# A nanobody against a nuclear transport factor 2 family protein

The target is a nuclear transport factor 2 family protein from Congregibacter sp.

Target sequence: MSNADSHLEVAKRFLNALNNNDGDEVRAVYHPDATIWHSFHPGGYQSIDDNVKTLNWMHRKLPKLSYNIVRLESLADGYLQQHVLRGEMEDGTAVELYACAICTVKDGRIHKLEEYLDPSQVAALQN

Starting nanobody, numbered sequentially along the chain: QVQLQESGGGLVQPGGSLRLSCAASGLIFSTASLSWYRQAPGKERELVATTGLLPPDIQYADSVKGRFTISRDNAKNTVSLQMNSLKPEDTAVYYCNLAYSSGFRTKQYWGQGTQVTVSS

All structures and binding effects here are computed rather than measured, so they may be mistaken.

## CDR1, CDR2 and the target's helices

Problem: What does Ser33→Ala + Leu54→Phe do to the starting nanobody, the first baseline?

Solution: The modelled interaction gets weaker, so neither swap is kept. In the baseline, Ser33 rests against the target's His41, and Leu54 sits among its Phe40, Thr54, Trp57 and Val122. The variant cannot be placed reliably, leaving its contacts unknown, but a rigid ring may fit this largely hydrophobic patch less well than leucine.

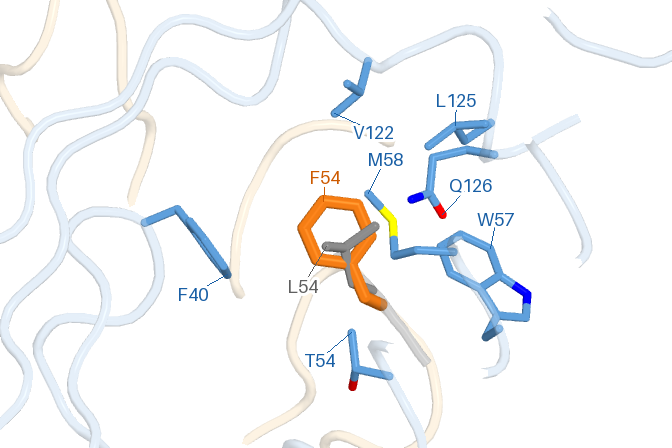
Leu54→Phe, with the old side chain in gray, the new one in orange, and target residues including Phe40, Trp57 and Val122 in blue. In every panel, a dashed line is a polar contact in that particular model; only those that persist from model to model count as bonds in the text.

Problem: How does the binder fare with Ser30→Thr + Pro56→Lys?

Solution: Its modelled interaction becomes much weaker. Ser30 only grazes the target's Ala123, whereas Pro56 lies against a target helix at Asp50, Lys53 and Thr54. No dependable structure emerges, though the new lysine could be repelled by the target's Lys53.

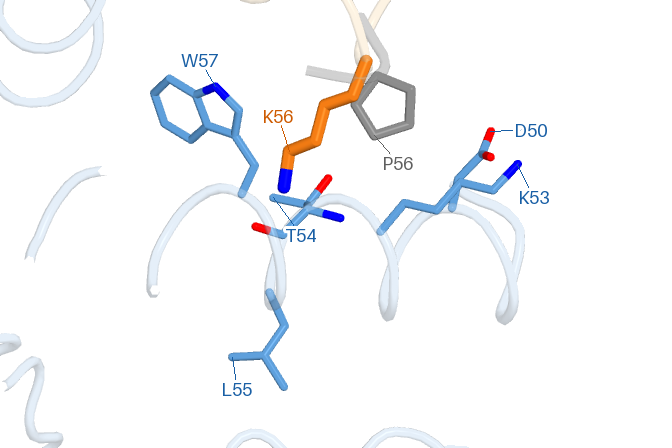
Pro56→Lys, overlaid on the baseline pose beside the target's Asp50, Lys53 and Thr54.

Problem: What follows from Gly52→Tyr + Leu54→Ile, both in CDR2?

Solution: A far weaker modelled interaction follows, with no clear binding position. Gly52 skims the target's Phe40 and His41, where there may be no room for a tyrosine. Isoleucine keeps position 54 hydrophobic but branches closer to the backbone, which might also spoil the fit.

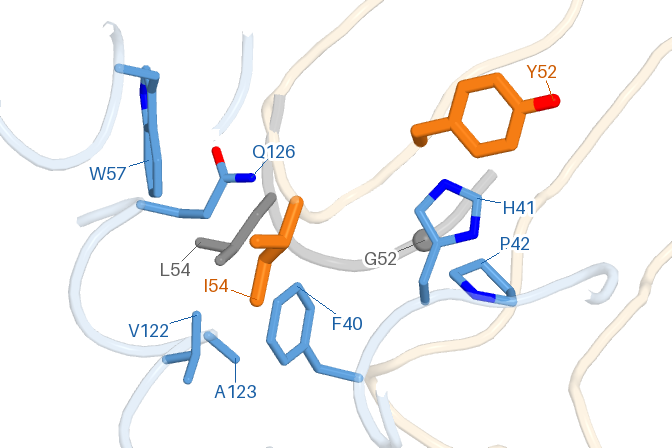
Gly52→Tyr + Leu54→Ile, with the target's Phe40, His41, Trp57 and Val122.

## CDR3 and the CDR2 prolines

Problem: What is the effect of Gly103→Leu + Thr106→Ser in CDR3?

Solution: The pair greatly weakens the modelled interaction. Gly103 brushes the target's Tyr116, and Thr106 leans on its Pro42. The new arrangement is uncertain, but leucine may restrict a turn that glycine allows, and serine lacks a methyl group that could help cover the proline.

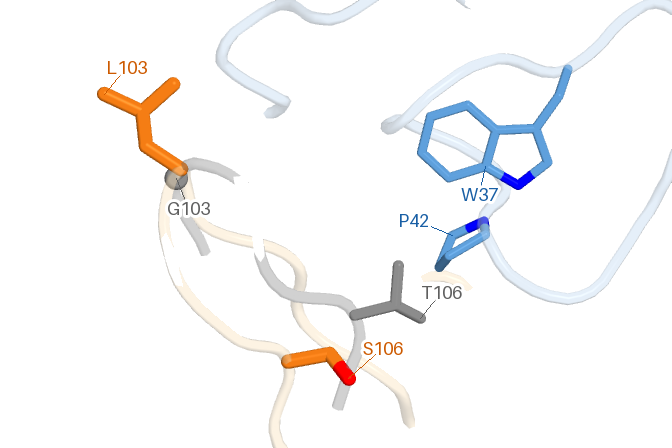
Gly103→Leu + Thr106→Ser, with the target's Trp37 and Pro42.

Problem: Does Pro56→Leu + Gly103→Glu change the predicted binding?

Solution: Yes, the modelled interaction is much weaker. The swaps alter the binder's contact with the target's Asp50, Lys53 and Thr54 and put a charge where glycine lay near its Tyr116. With no trustworthy placement, the contacts cannot show which matters more.

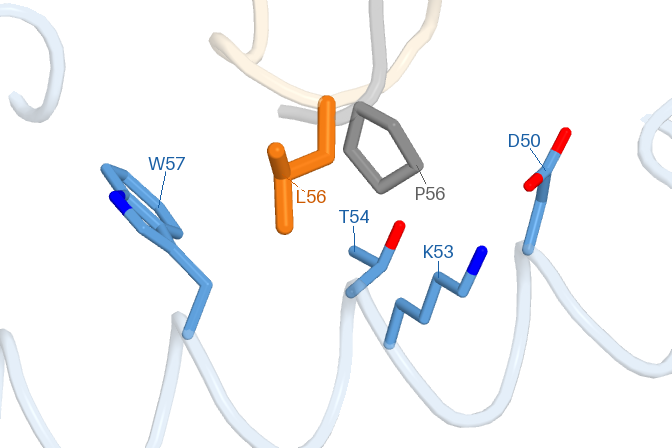
Pro56→Leu beside the target's Asp50, Lys53, Thr54 and Trp57.

Problem: What happens when the binder takes on Pro55→Asp + Ser101→Asp?

Solution: The modelled interaction weakens sharply, and the binding geometry is unresolved. Pro55 lies against the target's Trp57 while its backbone hydrogen-bonds to Thr54, and Ser101 bonds to the backbone of the target's Ser39. Proline suits an aromatic face, whereas a carboxylate would probably be costly to bury at either site.

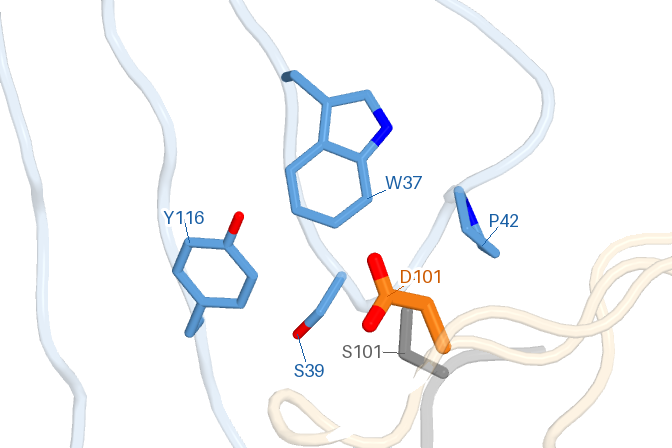
Ser101→Asp, overlaid on the baseline pose near the target's Trp37, Ser39, Pro42 and Tyr116.

## Around the target's Phe40 and His41

Problem: How does Ser30→Lys + Ser33→Glu in CDR1 compare with the baseline?

Solution: The modelled interaction stays about the same, and the swaps are not kept. Lys30, like the serine, only grazes the target's Ala123. Glu33 keeps the contact with the target's His41, reaches Pro42, and hydrogen-bonds to His41 and the Gly43 backbone. However, the binder's Thr50 loses its bond and packing with that histidine, and Ser101 loses its bond to the target's Ser39. The gains and losses appear to cancel.

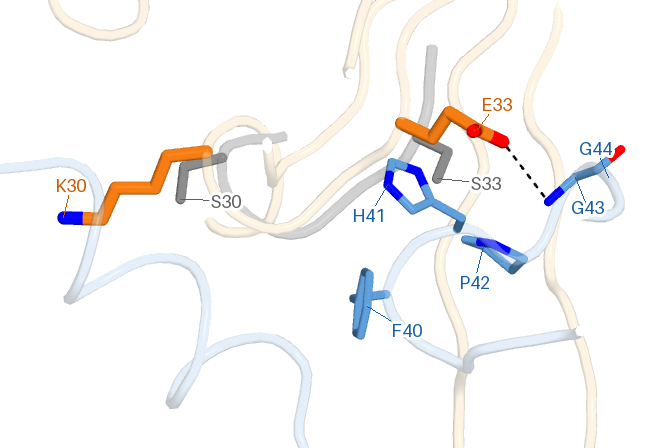
Ser30→Lys + Ser33→Glu, with the target loop from Phe40 to Gly44.

Problem: What comes of Leu53→Phe + Pro55→Arg in CDR2?

Solution: The modelled interaction gets far weaker. Leu53 nestles against the target's Phe40, Pro119 and Val122, with a hydrogen bond from its backbone to Gln126. The variant's contacts cannot be read reliably. Phenylalanine may crowd that site, while arginine gives up the rigid ring that meets the target's Trp57.

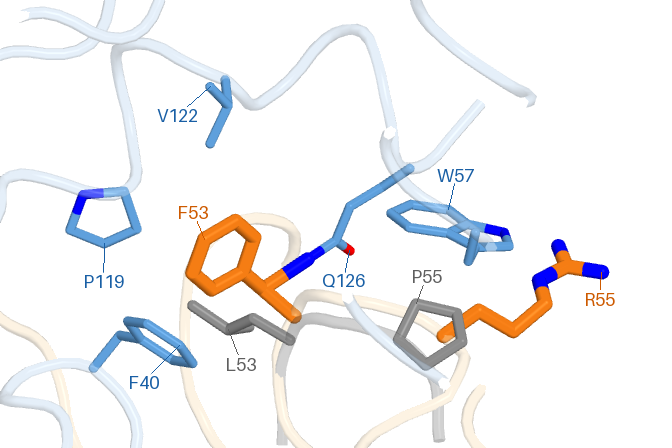
Leu53→Phe + Pro55→Arg among the target's Phe40, Trp57, Pro119 and Val122.

Problem: Where does Thr31→Asn + Ser33→Asp leave the binder?

Solution: It has a much weaker modelled interaction and no settled position. Thr31 covers the target's Pro119 and Ser120, which may suit the more polar asparagine poorly. Negative charge at binder position 33 is unlikely to be the whole explanation, since the variant with glutamate there holds level.

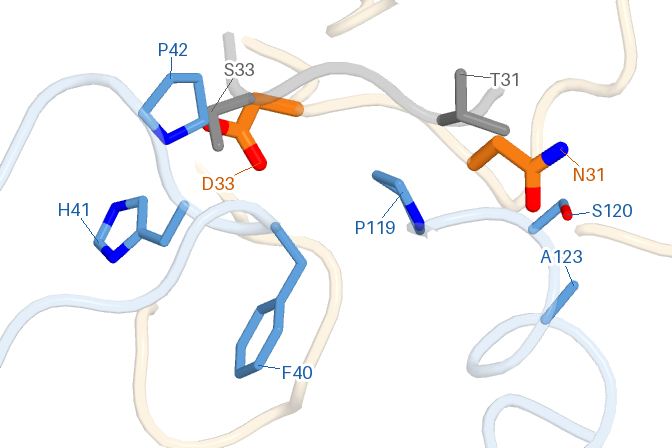
Thr31→Asn + Ser33→Asp, with the target's His41, Pro119 and Ser120.

## Hydrophobic contacts at the target's Tyr116 and Pro119

Problem: How does the binder respond to Leu53→Arg + Phe104→Ile?

Solution: The modelled interaction weakens greatly. Leu53 faces nonpolar target residues, including Pro119 and Val122, and Phe104 meets the target's Tyr116 on a strand. The new complex is too uncertain to interpret, but a charge in that nonpolar patch and the loss of an aromatic pairing are both plausible costs.

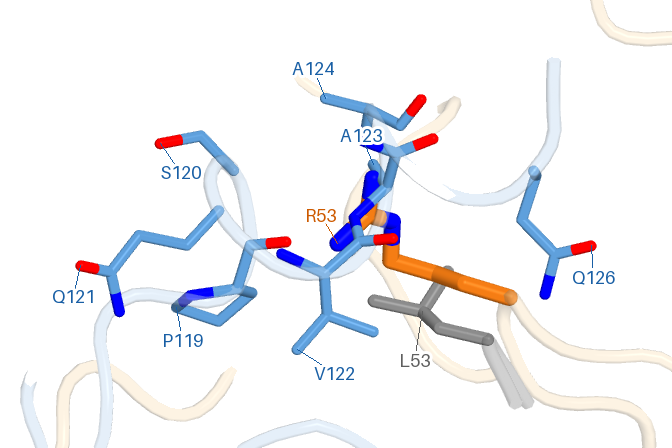
Leu53→Arg, overlaid on the baseline pose by the target's Pro119, Val122, Ala123 and Gln126.

Problem: What does Tyr100→His + Phe104→Gln do in CDR3?

Solution: It makes the modelled interaction far weaker, with no reliable fit to the target. Tyr100 lightly touches the target's Pro42, while Phe104 has a fuller contact with its Tyr116. Both replacements offer less hydrophobic surface, which may account for the loss.

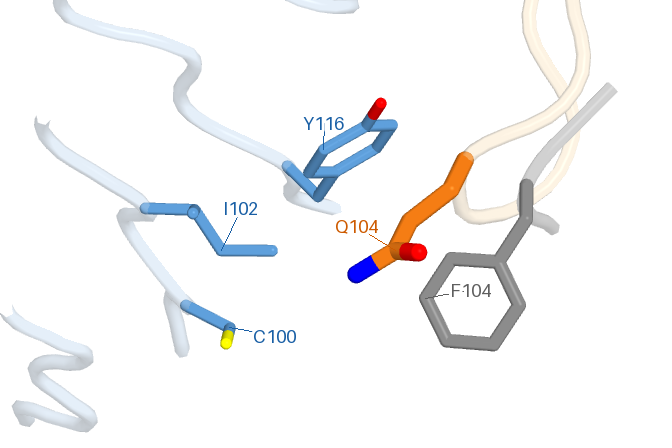
Phe104→Gln, overlaid on the baseline pose near the target's Cys100, Ile102 and Tyr116.

Problem: What about Leu53→Phe + Pro55→Ser in CDR2?

Solution: The modelled interaction is weaker than the baseline's, and the new contacts are uncertain. Serine probably cannot replace proline's packing against the target's Trp57. The loss is smaller than with Leu53→Phe + Pro55→Arg, suggesting that, alongside Phe53, serine is less disruptive than arginine.

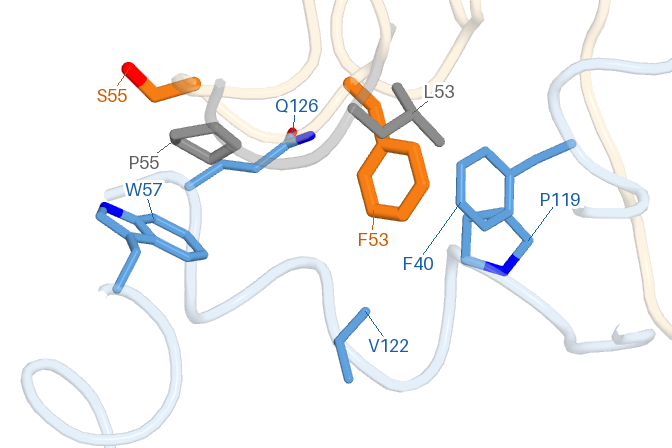
Leu53→Phe + Pro55→Ser, with the target's Phe40, Trp57, Pro119 and Val122.

## Along the CDR2 loop

Problem: What happens with Pro56→Tyr + Lys107→Thr in the binder?

Solution: The modelled interaction gets much stronger, and this variant becomes the baseline. Tyr56 keeps proline's packing against the target's Asp50 and Lys53, gives up Thr54, and hydrogen-bonds through its backbone to Gln46. Elsewhere, Gly52 gains a backbone bond to the target's His41 and Gln59 settles against the target's Tyr45, though Ser101 loses its packing against the target's Ser39.

Binder position 107 has no lasting target contact before or after. That points to Tyr56, which may let CDR2 reseat while its ring covers the helix, but no variant separates the two swaps.

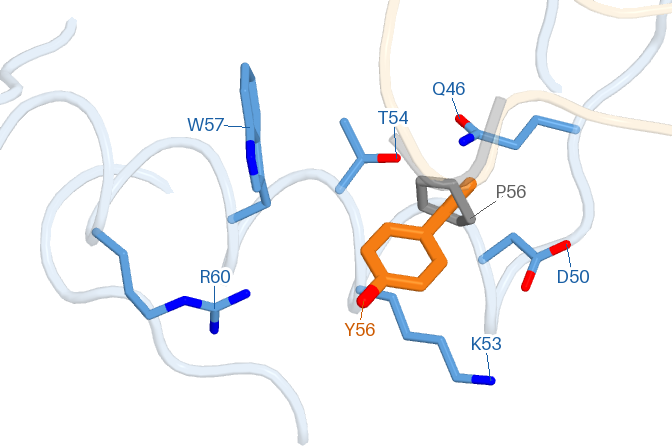
Pro56→Tyr, with the target's Gln46, Asp50, Lys53 and Thr54.

Problem: On this baseline, what is the effect of Gly52→Val + Leu54→Tyr?

Solution: A much weaker modelled interaction results, without a credible bound structure. Valine may displace the Gly52 backbone from the target's His41. Tyrosine brings bulk and a hydroxyl to Leu54's hydrophobic site, which now includes the target's Leu125, so either swap could be responsible.

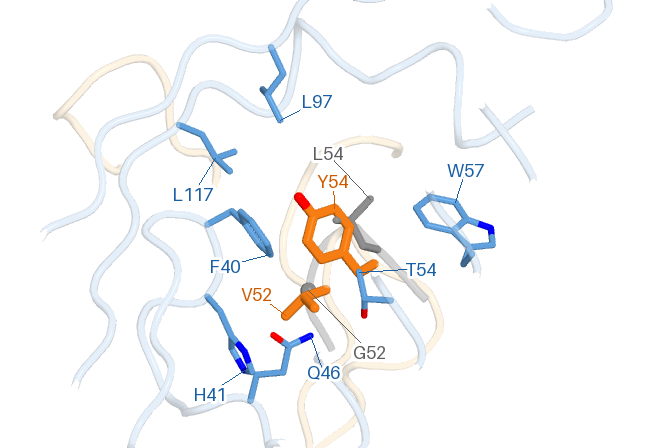
Gly52→Val + Leu54→Tyr near the target's Phe40, His41, Thr54 and Trp57.

Problem: How does Gly52→Asn + Leu53→Gln in CDR2 fare?

Solution: The modelled interaction becomes far weaker, and the binder's placement is in doubt. Glutamine is probably too polar for the target's Phe40, Pro119, Val122 and Ala123, which surround Leu53. Asparagine, like tyrosine and valine, may be too large for binder position 52.

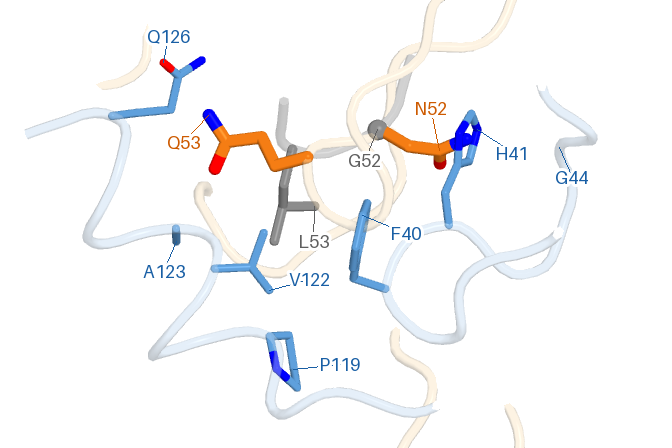
Gly52→Asn + Leu53→Gln, overlaid on the baseline pose with the target's Phe40, His41, Pro119 and Val122.

Problem: What does Ile58→Phe + Gln59→Glu do farther along CDR2?

Solution: It weakens the modelled interaction greatly. Ile58 skims the target's Asp50, and Phe58 adds only a glancing touch on its Tyr45. Glu59 keeps glutamine's packing against that tyrosine and the bond to its backbone, but leaves the target's Gly44. Thr31 also slips off the target's Pro119. These modest changes do not fully explain the drop, though added negative charge in the region of the target's Asp50 may contribute.

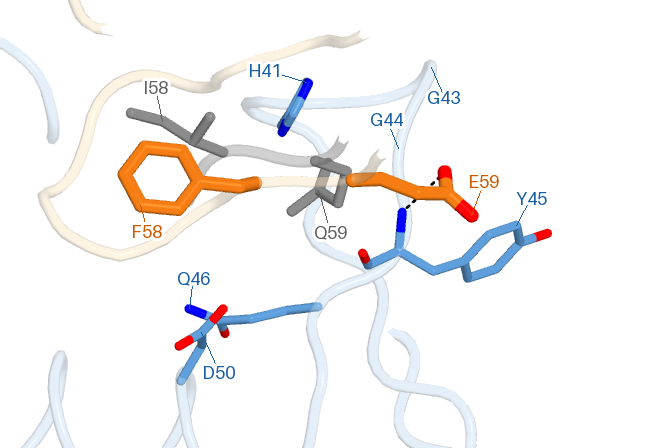
Ile58→Phe + Gln59→Glu beside the target's Gly44, Tyr45 and Asp50.

## The target's Ser39 loop and Pro119 helix

Problem: What follows from Leu53→Phe + Ala99→Leu in the binder?

Solution: The modelled interaction gets much weaker. Phe53 retains most of leucine's contacts, trading packing against the target's Ala123 for Gln126, and Leu99 presses on the target's Pro42, which alanine hardly reaches. The binder's Ser30 and Thr31 gain contact with the target's Gln126 and Ala123 respectively, and Ser33 bonds to the target's Phe40 backbone. Yet Thr31 loses the target's Ser120, and Leu54 loses the target's Val122. The added bulk may create contacts at the expense of a better overall fit.

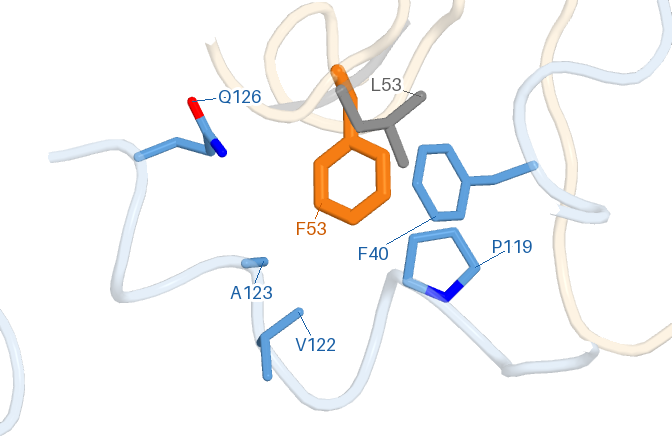
Leu53→Phe among the target's Phe40, Pro119, Val122, Ala123 and Gln126.

Problem: How does Thr31→Leu + Ser101→Thr compare with the baseline?

Solution: The modelled interaction gets stronger, and both swaps are kept. Leu31 covers the target's Pro119 and Ser120 just as threonine does. Thr101 preserves the hydrogen bond to the backbone of the target's Ser39 and restores packing against that residue. Extra nonpolar surface at existing contacts may be the benefit, though neither swap is tested alone.

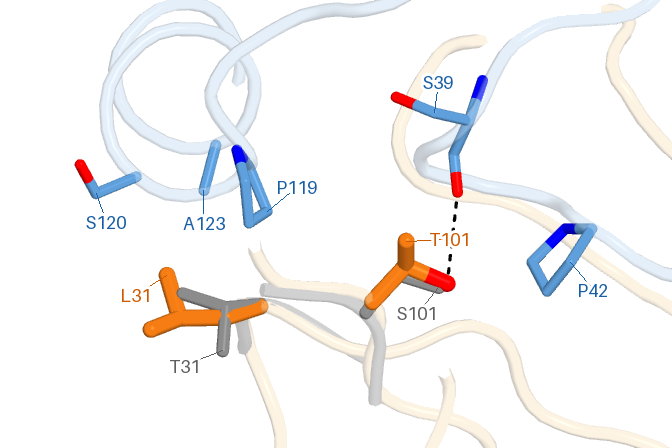
Thr31→Leu + Ser101→Thr, with the target's Ser39, Pro119 and Ser120.

## The whole interface

The best design carries Thr31→Leu + Pro56→Tyr + Ser101→Thr + Lys107→Thr. Its interface is confidently predicted, and its modelled interaction is much stronger than the starting nanobody's.

Final sequence: QVQLQESGGGLVQPGGSLRLSCAASGLIFSLASLSWYRQAPGKERELVATTGLLPYDIQYADSVKGRFTISRDNAKNTVSLQMNSLKPEDTAVYYCNLAYTSGFRTTQYWGQGTQVTVSS

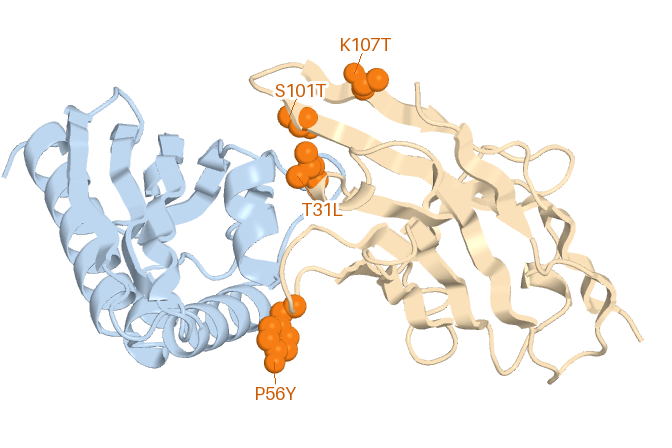
The final complex, with the target in pale blue, the binder in pale orange, and side chains that differ from the start as orange spheres.

The predictions favor an interface centered on CDR2. The binder's Leu53 and Leu54 cover the hydrophobic surface around the target's Phe40 and Val122, Pro55 meets the target's Trp57, and Tyr56 lies along the target's Asp50 and Lys53. The target's His41 takes polar partners, with hydrogen bonds to the binder's Thr50, Asp57 and Gly52 backbone.

Around this core, they favor leucine at binder position 31 over the target's Pro119, neutral glutamine at 59 by Tyr45, threonines at 101 and 106 against Ser39 and Pro42, and aromatic rings at 100 and 104 against Pro119 and Tyr116.

They disfavor adding a side chain at binder position 52, replacing either CDR2 leucine or Pro55, and putting leucine or glutamate in place of Gly103. Because every variant pairs two swaps, these preferences for single positions remain inferences.